# Mutating a nanobody against a RelE/StbE family toxin

The target is a bacterial mRNA interferase toxin of the RelE/StbE family, from a type II toxin-antitoxin system.

Target sequence: MKTRVSIAKKAEKSLNKIPKHILIQFDLWVEIIETDGLKSMQKVKGYRDHALKGERKGQRSSSLSKSWRVIYQLNEVTNQLTVEVLEVNHHEYKK

Starting nanobody, numbered sequentially along the chain: QVQLQESGGGLVQPGGSLRLSCAASGTGDFVSDMGWYRQAPGKERELVASIYFSGRTDYAESVEGRFTISRDNVKNTLYLQMNSLKPEDTAMYYCRDRWSTSWGQGTQVTVSS

Co-folded model of the target and the binder:
Amino acid sequence: MKTRVSIAKKAEKSLNKIPKHILIQFDLWVEIIETDGLKSMQKVKGYRDHALKGERKGQRSSSLSKSWRVIYQLNEVTNQLTVEVLEVNHHEYKK
Amino acid sequence: QVQLQESGGGLVQPGGSLRLSCAASGTGDFVSDMGWYRQAPGKERELVASIYFSGRTDYAESVEGRFTISRDNVKNTLYLQMNSLKPEDTAMYYCRDRWSTSWGQGTQVTVSS
């Protein structure tokens, strides 16, 4: 089963606004998933890939950097597994 | 902002070949993950071929073995070599950065006897 990455409509605006160096990291994240598989991406320690809880149950998070995260979900349509990107968010520290 | 221009389309007989080109201008270095897409009349636009940051490539099943995507990093140009063309390959062809939301005018490929 070939894994594809897609972008939800609500996520399109976030991709237009992310810094170039984060877009490069997003491209690498996509490449690993589409060429090596979802499990291969999840084994990369730096991505800290994990399932989300509560209101985001059924969604997952991967870190593109210390402050940027991809929120995604898995869909299976017509025997194809799709990684659907829901958000690419900047996480700001506040104290 | 990168501007992309497709070229190389035309009319060709079944079994023939064409090479499409996609020239980038503007900022000049925005070609990490790139793709070729096509859209036939009345059908949805589909991804045909991808070239990733690493230079690895991937293809839709319908064109694998017949089409080759490549990139010239010096000229900042993307290519699609299309061999063994079939009537079902008839479509408007577009190149893009995989995650861009803008589309160019495309280049028409028509495969007909």

Every structure and every effect on binding described here is computed, from a model's assessment of the predicted interface, and none is measured.

## Design 1: Ser54Ile, Asp58Asn

Predicted affinity falls with Ser54Ile and Asp58Asn, so the starting nanobody remains the parent, the design on which new mutations are made. In its CDR2 loop, Ser54 hydrogen-bonds to the target's Glu31 and Asp58 forms a salt bridge with the target's Lys2. Isoleucine has no hydroxyl and asparagine no charge. The mutant cannot be placed reliably on the toxin, so such explanations are inferences from the parent.

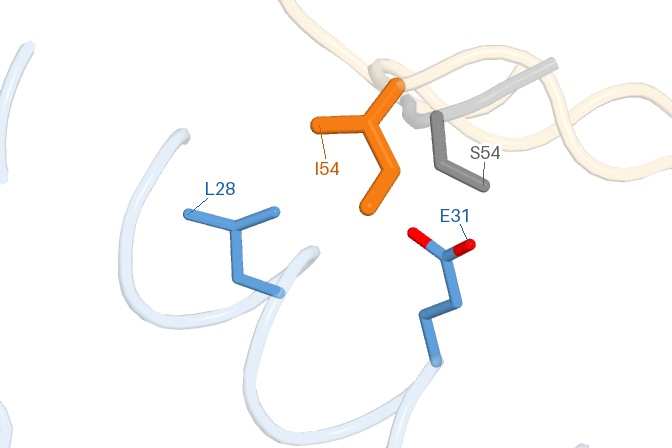
Ser54Ile near Leu28 and Glu31, with the old side chain gray, the new one orange and target residues blue. These views use one predicted model apiece and draw its polar contacts as dashes; some don't hold up in repeat predictions, and the text doesn't count them.

## Design 2: Asp29Phe, Tyr52Trp, Arg56Tyr, Tyr59Lys

This combination is predicted to be severely damaging, and its binding mode is uncertain. The parent's Tyr52 hydrogen-bonds to target Glu34, while Arg56 hydrogen-bonds to target Thr35 and pairs with Asp36. Losing both the tyrosine hydroxyl and the arginine's charge probably suits this acidic patch poorly.

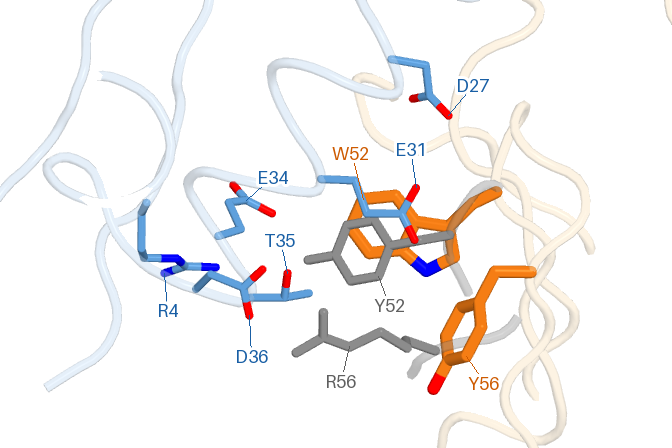
Tyr52Trp and Arg56Tyr beside target Glu31, Glu34, Thr35 and Asp36.

## Design 3: Tyr52His, Phe53Tyr, Arg98Ser, Thr101Asn

The mutant is far inferior by the score, with no dependable placement. Histidine may be too short to replace Tyr52 at target Glu34, and serine cannot reproduce the salt bridge from Arg98, in CDR3, to that same glutamate. Phe53 and Thr101, which rest on target Leu28 and Glu12 respectively, also become more polar.

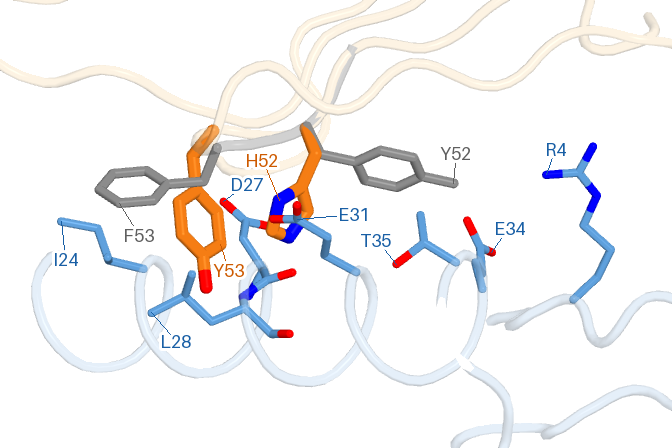
Phe53Tyr and Tyr52His overlaid on the parent's pose, near target Leu28, Glu31 and Glu34.

## Design 4: Ser54Asn, Arg98Tyr, Thr101Val

Predicted affinity drops sharply, and the model settles on no clear complex. Tyrosine lacks the charge that Arg98 offers target Glu34. Asparagine is polar, but it may not match the geometry of Ser54 at target Glu31, and valine removes a hydroxyl beside target Glu12.

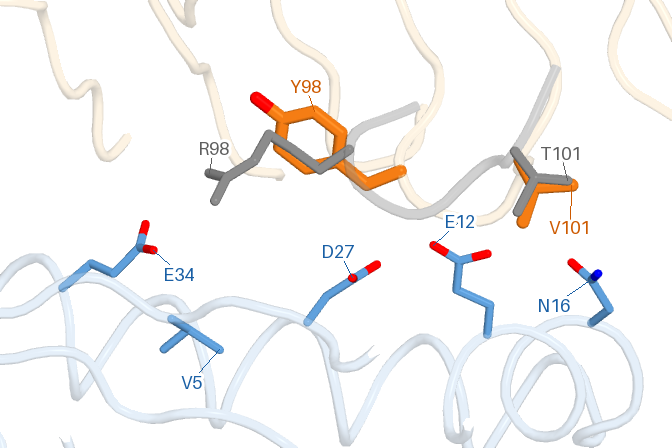
Arg98Tyr and Thr101Val overlaid on the parent's pose, near target Glu12 and Glu34.

## Design 5: Tyr52Leu, Asp58Trp, Arg98Gln

These mutations are predicted to be strongly deleterious. No trustworthy structure emerges, but the parent suggests why: leucine cannot make Tyr52's hydrogen bond to target Glu34, while glutamine and tryptophan give up the salt bridges to target Glu34 and Lys2.

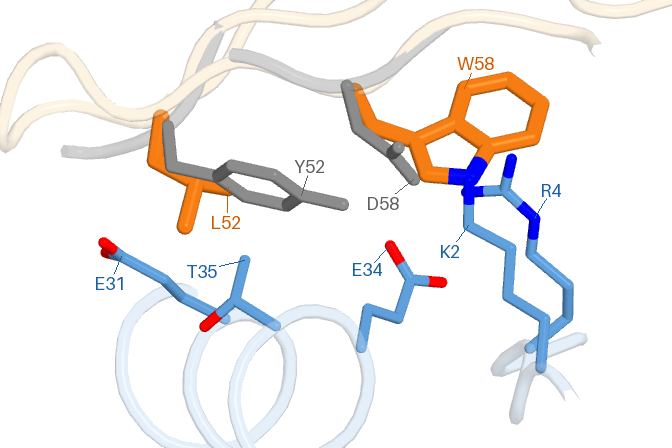
Tyr52Leu and Asp58Trp overlaid on the parent's pose, near target Lys2, Glu34 and Thr35.

## Design 6: Ser54Phe, Arg56Lys, Arg98Pro, Trp99Tyr

By the score, this design is much inferior, and its position on the toxin is unresolved. The parent's Trp99 lies against target Val5, Ile7, Phe26 and Val30 and hydrogen-bonds to Asp27. A smaller ring probably covers that hydrophobic surface less well. The other mutations alter polar contacts along the target's acidic patch, so Trp99Tyr cannot be blamed alone.

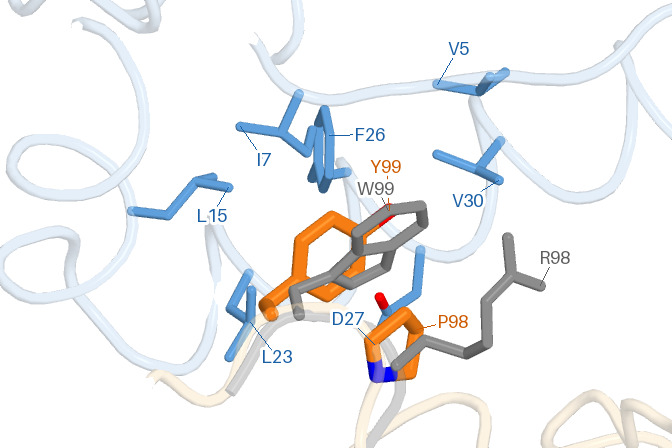
Trp99Tyr and Arg98Pro overlaid on the parent's pose, near target Val5, Ile7, Phe26 and Val30.

## Design 7: Val31Ile, Tyr59Phe

Val31Ile and Tyr59Phe are predicted to be neutral, and the parent is kept. In CDR1, Ile31 reaches target Lys20, where valine has no lasting contact, and the binder's Asp33 gains a backbone hydrogen bond to target Asp27. Position 59 loses its backbone hydrogen bond to target Lys2, so gains and losses may cancel.

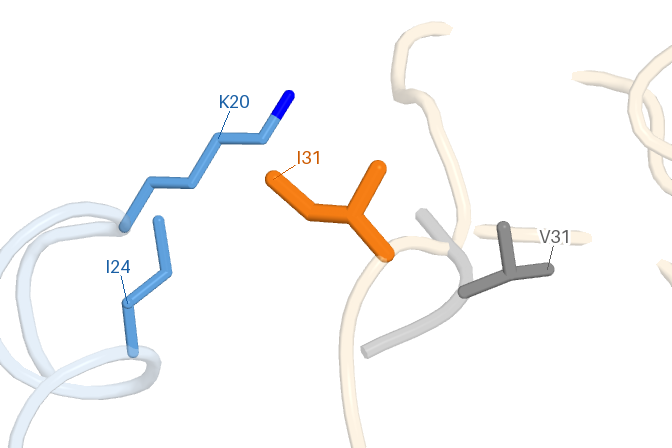
Val31Ile near target Lys20 and Ile24.

## Design 8: Ser32Thr, Phe53Asp, Tyr59Leu

A steep fall in predicted affinity follows, and the pose becomes unreliable. Phe53Asp is a plausible cause, since it trades a ring lying on target Leu28 for a negative charge near target Asp27 and Glu31. Ser32 only grazes the toxin and Tyr59 bonds through backbone, although either mutation could contribute.

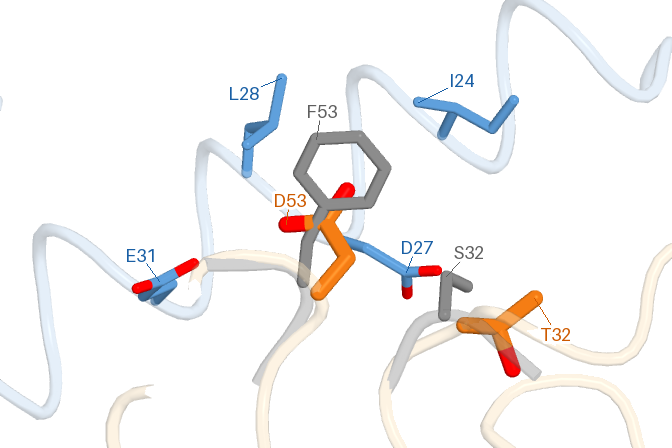
Phe53Asp and Ser32Thr overlaid on the parent's pose, near target Asp27, Leu28 and Glu31.

## Design 9: Asp29Ser, Phe30Pro, Arg98Met

The trio is predicted to be very damaging and yields no convincing complex. The binder's Asp29 and Phe30 have little or no contact to lose, though proline could distort CDR1. Methionine keeps much of Arg98's length but none of its charge for target Glu34.

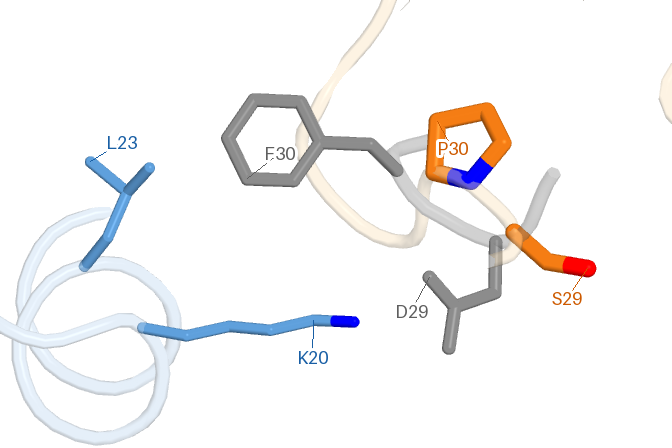
Asp29Ser and Phe30Pro overlaid on the parent's pose, near target Lys20 and Leu23.

## Design 10: Asp29Trp, Arg56Tyr, Arg98Tyr

Predicted affinity again falls a long way, with the binding mode left in doubt. Both arginines become uncharged rings, forfeiting their salt bridges to target Asp36 and Glu34. Added aromatic surface apparently does not compensate against so acidic a face.

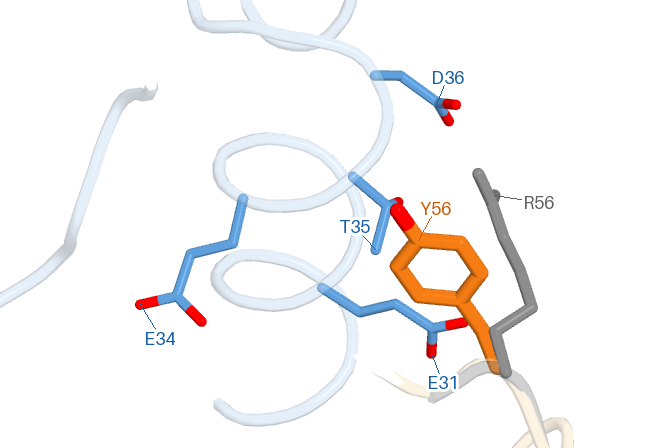
Arg56Tyr overlaid on the parent's pose, near target Glu31, Thr35 and Asp36.

## Design 11: Val31Ile, Asp33Ser, Asp58Asn, Tyr59Phe

Predicted affinity rises, and this design becomes the parent. Asp33 sits uncomfortably close to the like charges of target Asp27 and Glu31, whereas Ser33 is neutral and hydrogen-bonds to Asp27. Asn58 gives up the salt bridge and only brushes target Lys2 and Glu34. Phe59 retains the backbone bond to Lys2, and Ile31 makes no persistent contact.

Because Val31Ile and Tyr59Phe together are neutral in design 7, relief of repulsion at position 33 is an attractive explanation. Its effect cannot be separated from that of Asp58Asn, however.

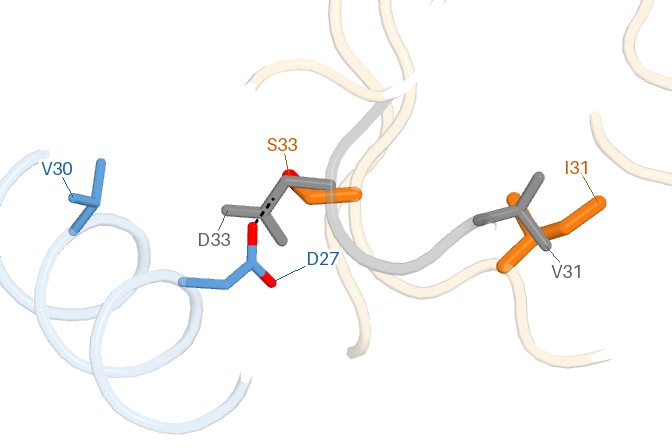
Asp33Ser and Val31Ile, with target Asp27 and Val30.

## Design 12: Ser33Phe, Phe53Leu, Arg56Met

Against the new parent, these mutations are predicted to be highly deleterious, and no firm pose is found. Phenylalanine puts bulk where Ser33 hydrogen-bonds to target Asp27. Methionine cannot keep the salt bridges that Arg56 now makes with target Glu31 and Asp36. Phe53 has only slight contact to lose in this parent.

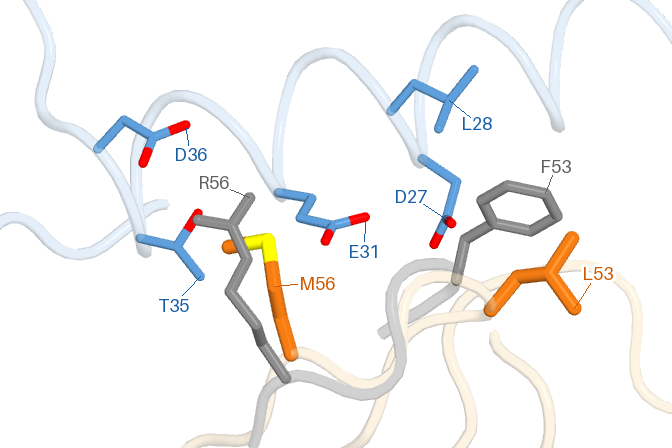
Arg56Met and Phe53Leu overlaid on the parent's pose, near target Leu28, Glu31 and Asp36.

## Design 13: Ser32Leu, Ser33Gly

Ser32Leu with Ser33Gly is superior by the score, and both are carried forward. Where Ser32 merely skims target Asp27, leucine lies against target Leu23 and Ile24, probably burying hydrophobic surface. Gly33 still hydrogen-bonds to Asp27, now through backbone.

Other binder contacts shift too. Asp29 gains a salt bridge to target Lys20, and Phe53 settles on target Ile24 with a backbone hydrogen bond to Asp27. Arg56 loses its salt bridge to target Glu31, and Trp99 its hydrogen bond to Asp27. The gain may reflect this whole rearrangement.

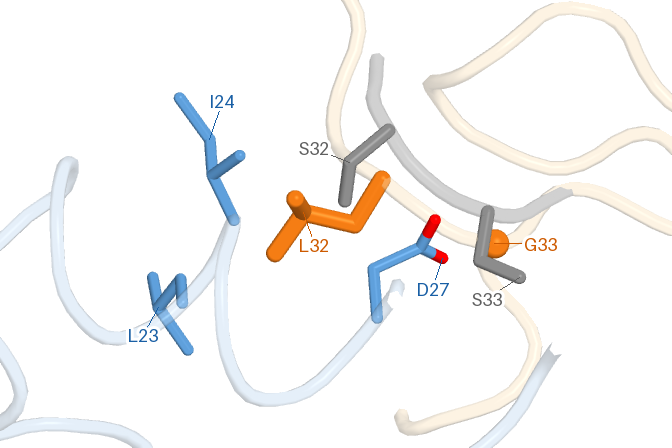
Ser32Leu and Ser33Gly, with the old binder overlaid on the new pose, beside target Leu23, Ile24 and Asp27.

## Design 14: Gly33Gln, Tyr52Phe, Ser54Asp

This set is predicted to be heavily damaging, leaving the placement uncertain. Tyr52Phe removes the hydroxyl that bonds to target Glu34, and Ser54Asp sets a negative charge against target Glu31, formerly a hydrogen-bond partner. Glutamine may also crowd the space that Gly33 occupies beside target Asp27.

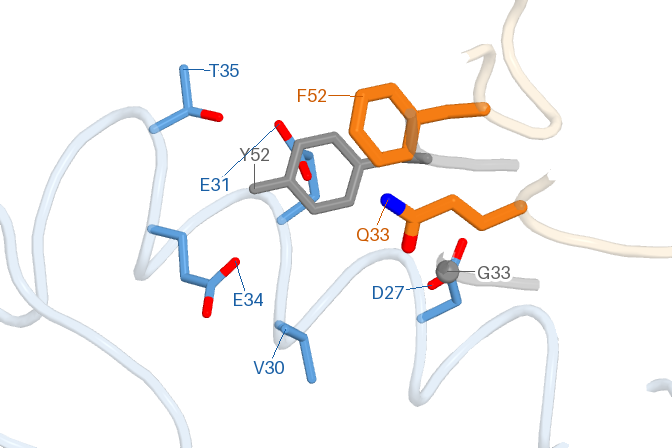
Tyr52Phe and Gly33Gln near target Asp27, Glu31 and Glu34.

## Design 15: Thr57Asn, Asn58Tyr

With Thr57Asn and Asn58Tyr, predicted affinity falls. In the current parent, Asn58 hydrogen-bonds to target Lys2 and the backbone of Glu34, and rests on Thr35. Tyrosine loses these contacts and only grazes target Lys2 and Arg4. Position 57 gives up just a marginal touch on Thr35, so position 58 is the likelier cause.

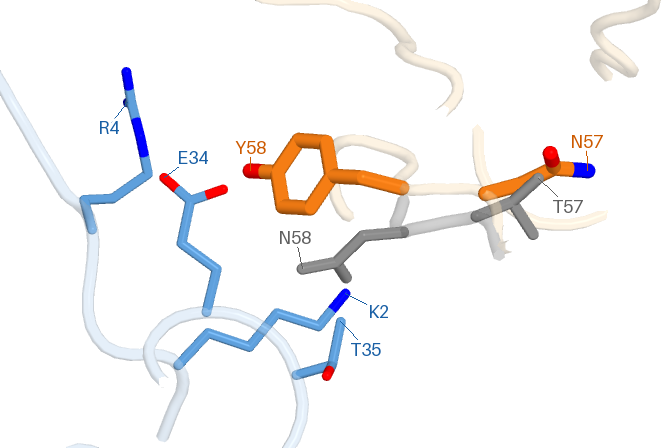
Asn58Tyr and Thr57Asn near target Lys2, Arg4, Glu34 and Thr35.

## Design 16: Gly28Asp, Leu32Ile, Gly33Ser

The combination is predicted to be beneficial and becomes the parent. Ile32 keeps leucine's contacts with target Leu23 and Ile24 and extends them to Lys20 and Asp27, suggesting a closer fit to the helix. Ser33 hydrogen-bonds to target Asp27, and the binder's Trp99 regains its own bond to that residue. Position 28 makes no stable contact before or after, so the contacts reveal no role for it.

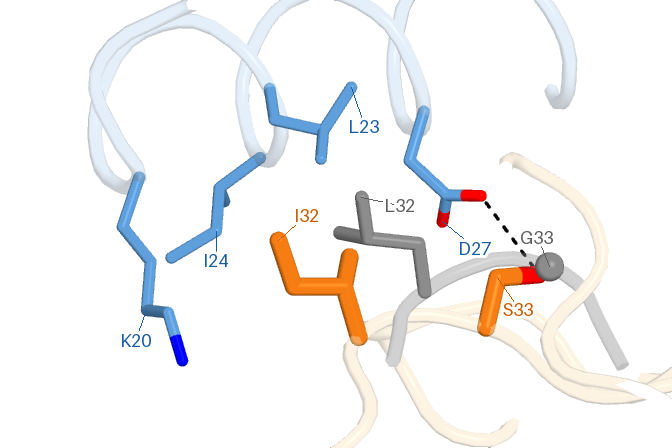
Leu32Ile and Gly33Ser beside target Lys20, Leu23, Ile24 and Asp27.

## Design 17: Tyr52Arg, Asn58Arg

The double mutant is far inferior by the score. Arg52 forms a salt bridge with target Glu34 but loses tyrosine's packing on Asp27 and Thr35. Arg58 drops the hydrogen bond to target Lys2, a like charge, and scarcely reaches Thr35.

Nearby, the binder's Arg56 loses its bonds to target Thr35 and Asp36, and Phe59 its backbone bond to Lys2. Even on an acidic surface, extra positive charge seems not to repay a disturbed fit.

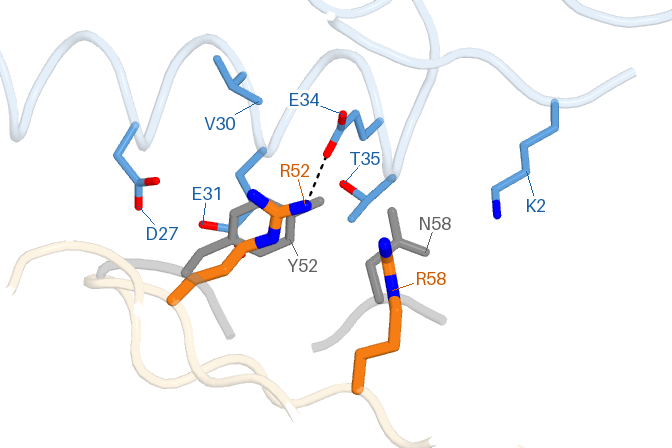
Tyr52Arg and Asn58Arg near target Lys2, Glu31, Glu34 and Thr35.

## Design 18: Tyr52Leu, Arg98Ser

Predicted affinity plunges, and the complex cannot be modelled with confidence. Together the mutations remove the hydrogen bond and the salt bridge that hold target Glu34. Leucine probably also covers less of target Asp27, Glu31 and Thr35 than the tyrosine ring does.

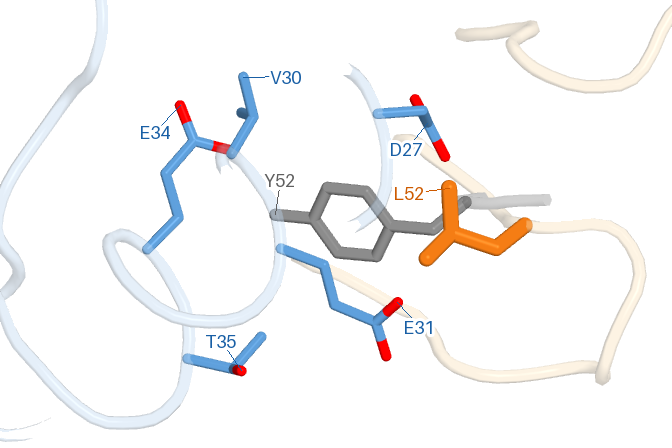
Tyr52Leu overlaid on the parent's pose, near target Asp27, Glu31, Glu34 and Thr35.

## Design 19: Tyr52His, Arg56Lys

Tyr52His and Arg56Lys are predicted to be strongly deleterious, again without a reliable pose. Histidine keeps a ring but has less reach toward target Glu34. Lysine keeps the charge but lacks the flat guanidinium group that may help Arg56 engage target Thr35 and Asp36 together.

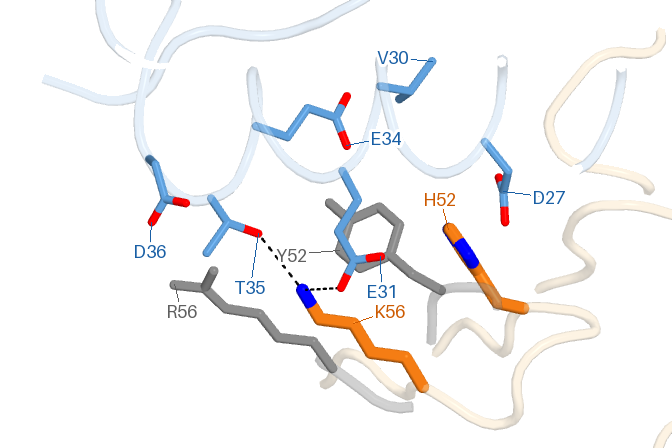
Tyr52His and Arg56Lys near target Glu31, Glu34, Thr35 and Asp36.

## The best design

Design 16 is the best overall, with a confidently predicted interface and a score far superior to the start. It carries Gly28Asp, Val31Ile, Ser32Ile, Asp33Ser, Asp58Asn and Tyr59Phe.

Final sequence: QVQLQESGGGLVQPGGSLRLSCAASGTDDFIISMGWYRQAPGKERELVASIYFSGRTNFAESVEGRFTISRDNVKNTLYLQMNSLKPEDTAMYYCRDRWSTSWGQGTQVTVSS

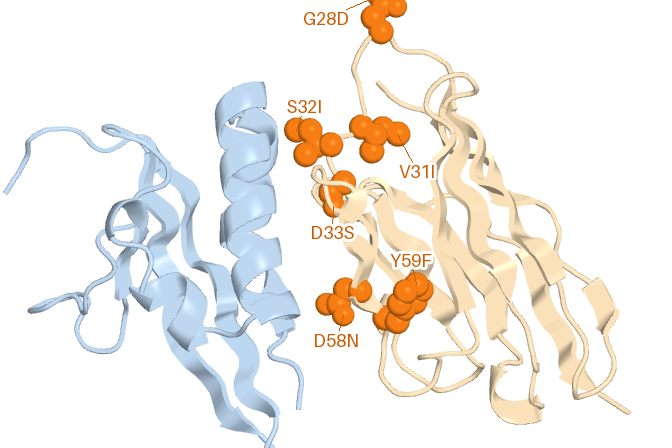
The final complex, with the target pale blue, the binder pale orange and side chains that differ from the start as orange spheres.

## What this target wants from a binder

The predictions favor hydrogen-bond donors and well-placed positive charges along the target's acidic helix. On the binder, these are Ser33 for target Asp27, Ser54 for Glu31, Tyr52 and Arg98 for Glu34, and Arg56 for Thr35 and Asp36. Every design that replaces Tyr52, Ser54, Arg56 or Arg98 scores lower, though always with other mutations present. At position 33, a small uncharged residue, serine or glycine, appears in each improvement.

They also favor hydrophobic side chains beside that polar stripe: Trp99 against target Ile7, Leu15, Leu23, Phe26 and Val30, isoleucine or leucine at position 32 against Leu23 and Ile24, and Phe53 against Ile24. At the edges, the binder's Asp29 pairs with target Lys20 and Thr101 rests on target Glu12. Target Lys2 is held by a compact, polar Asn58, a backbone bond from Phe59 and a salt bridge from framework Glu64.

The predictions argue against acidic side chains at binder positions 33, 53 and 54, bulky ones at 33 and 58, and removing either arginine. Even conservative-looking substitutions of Tyr52 and Arg56 appear risky, probably because this surface asks for shape and reach as well as the matching charge.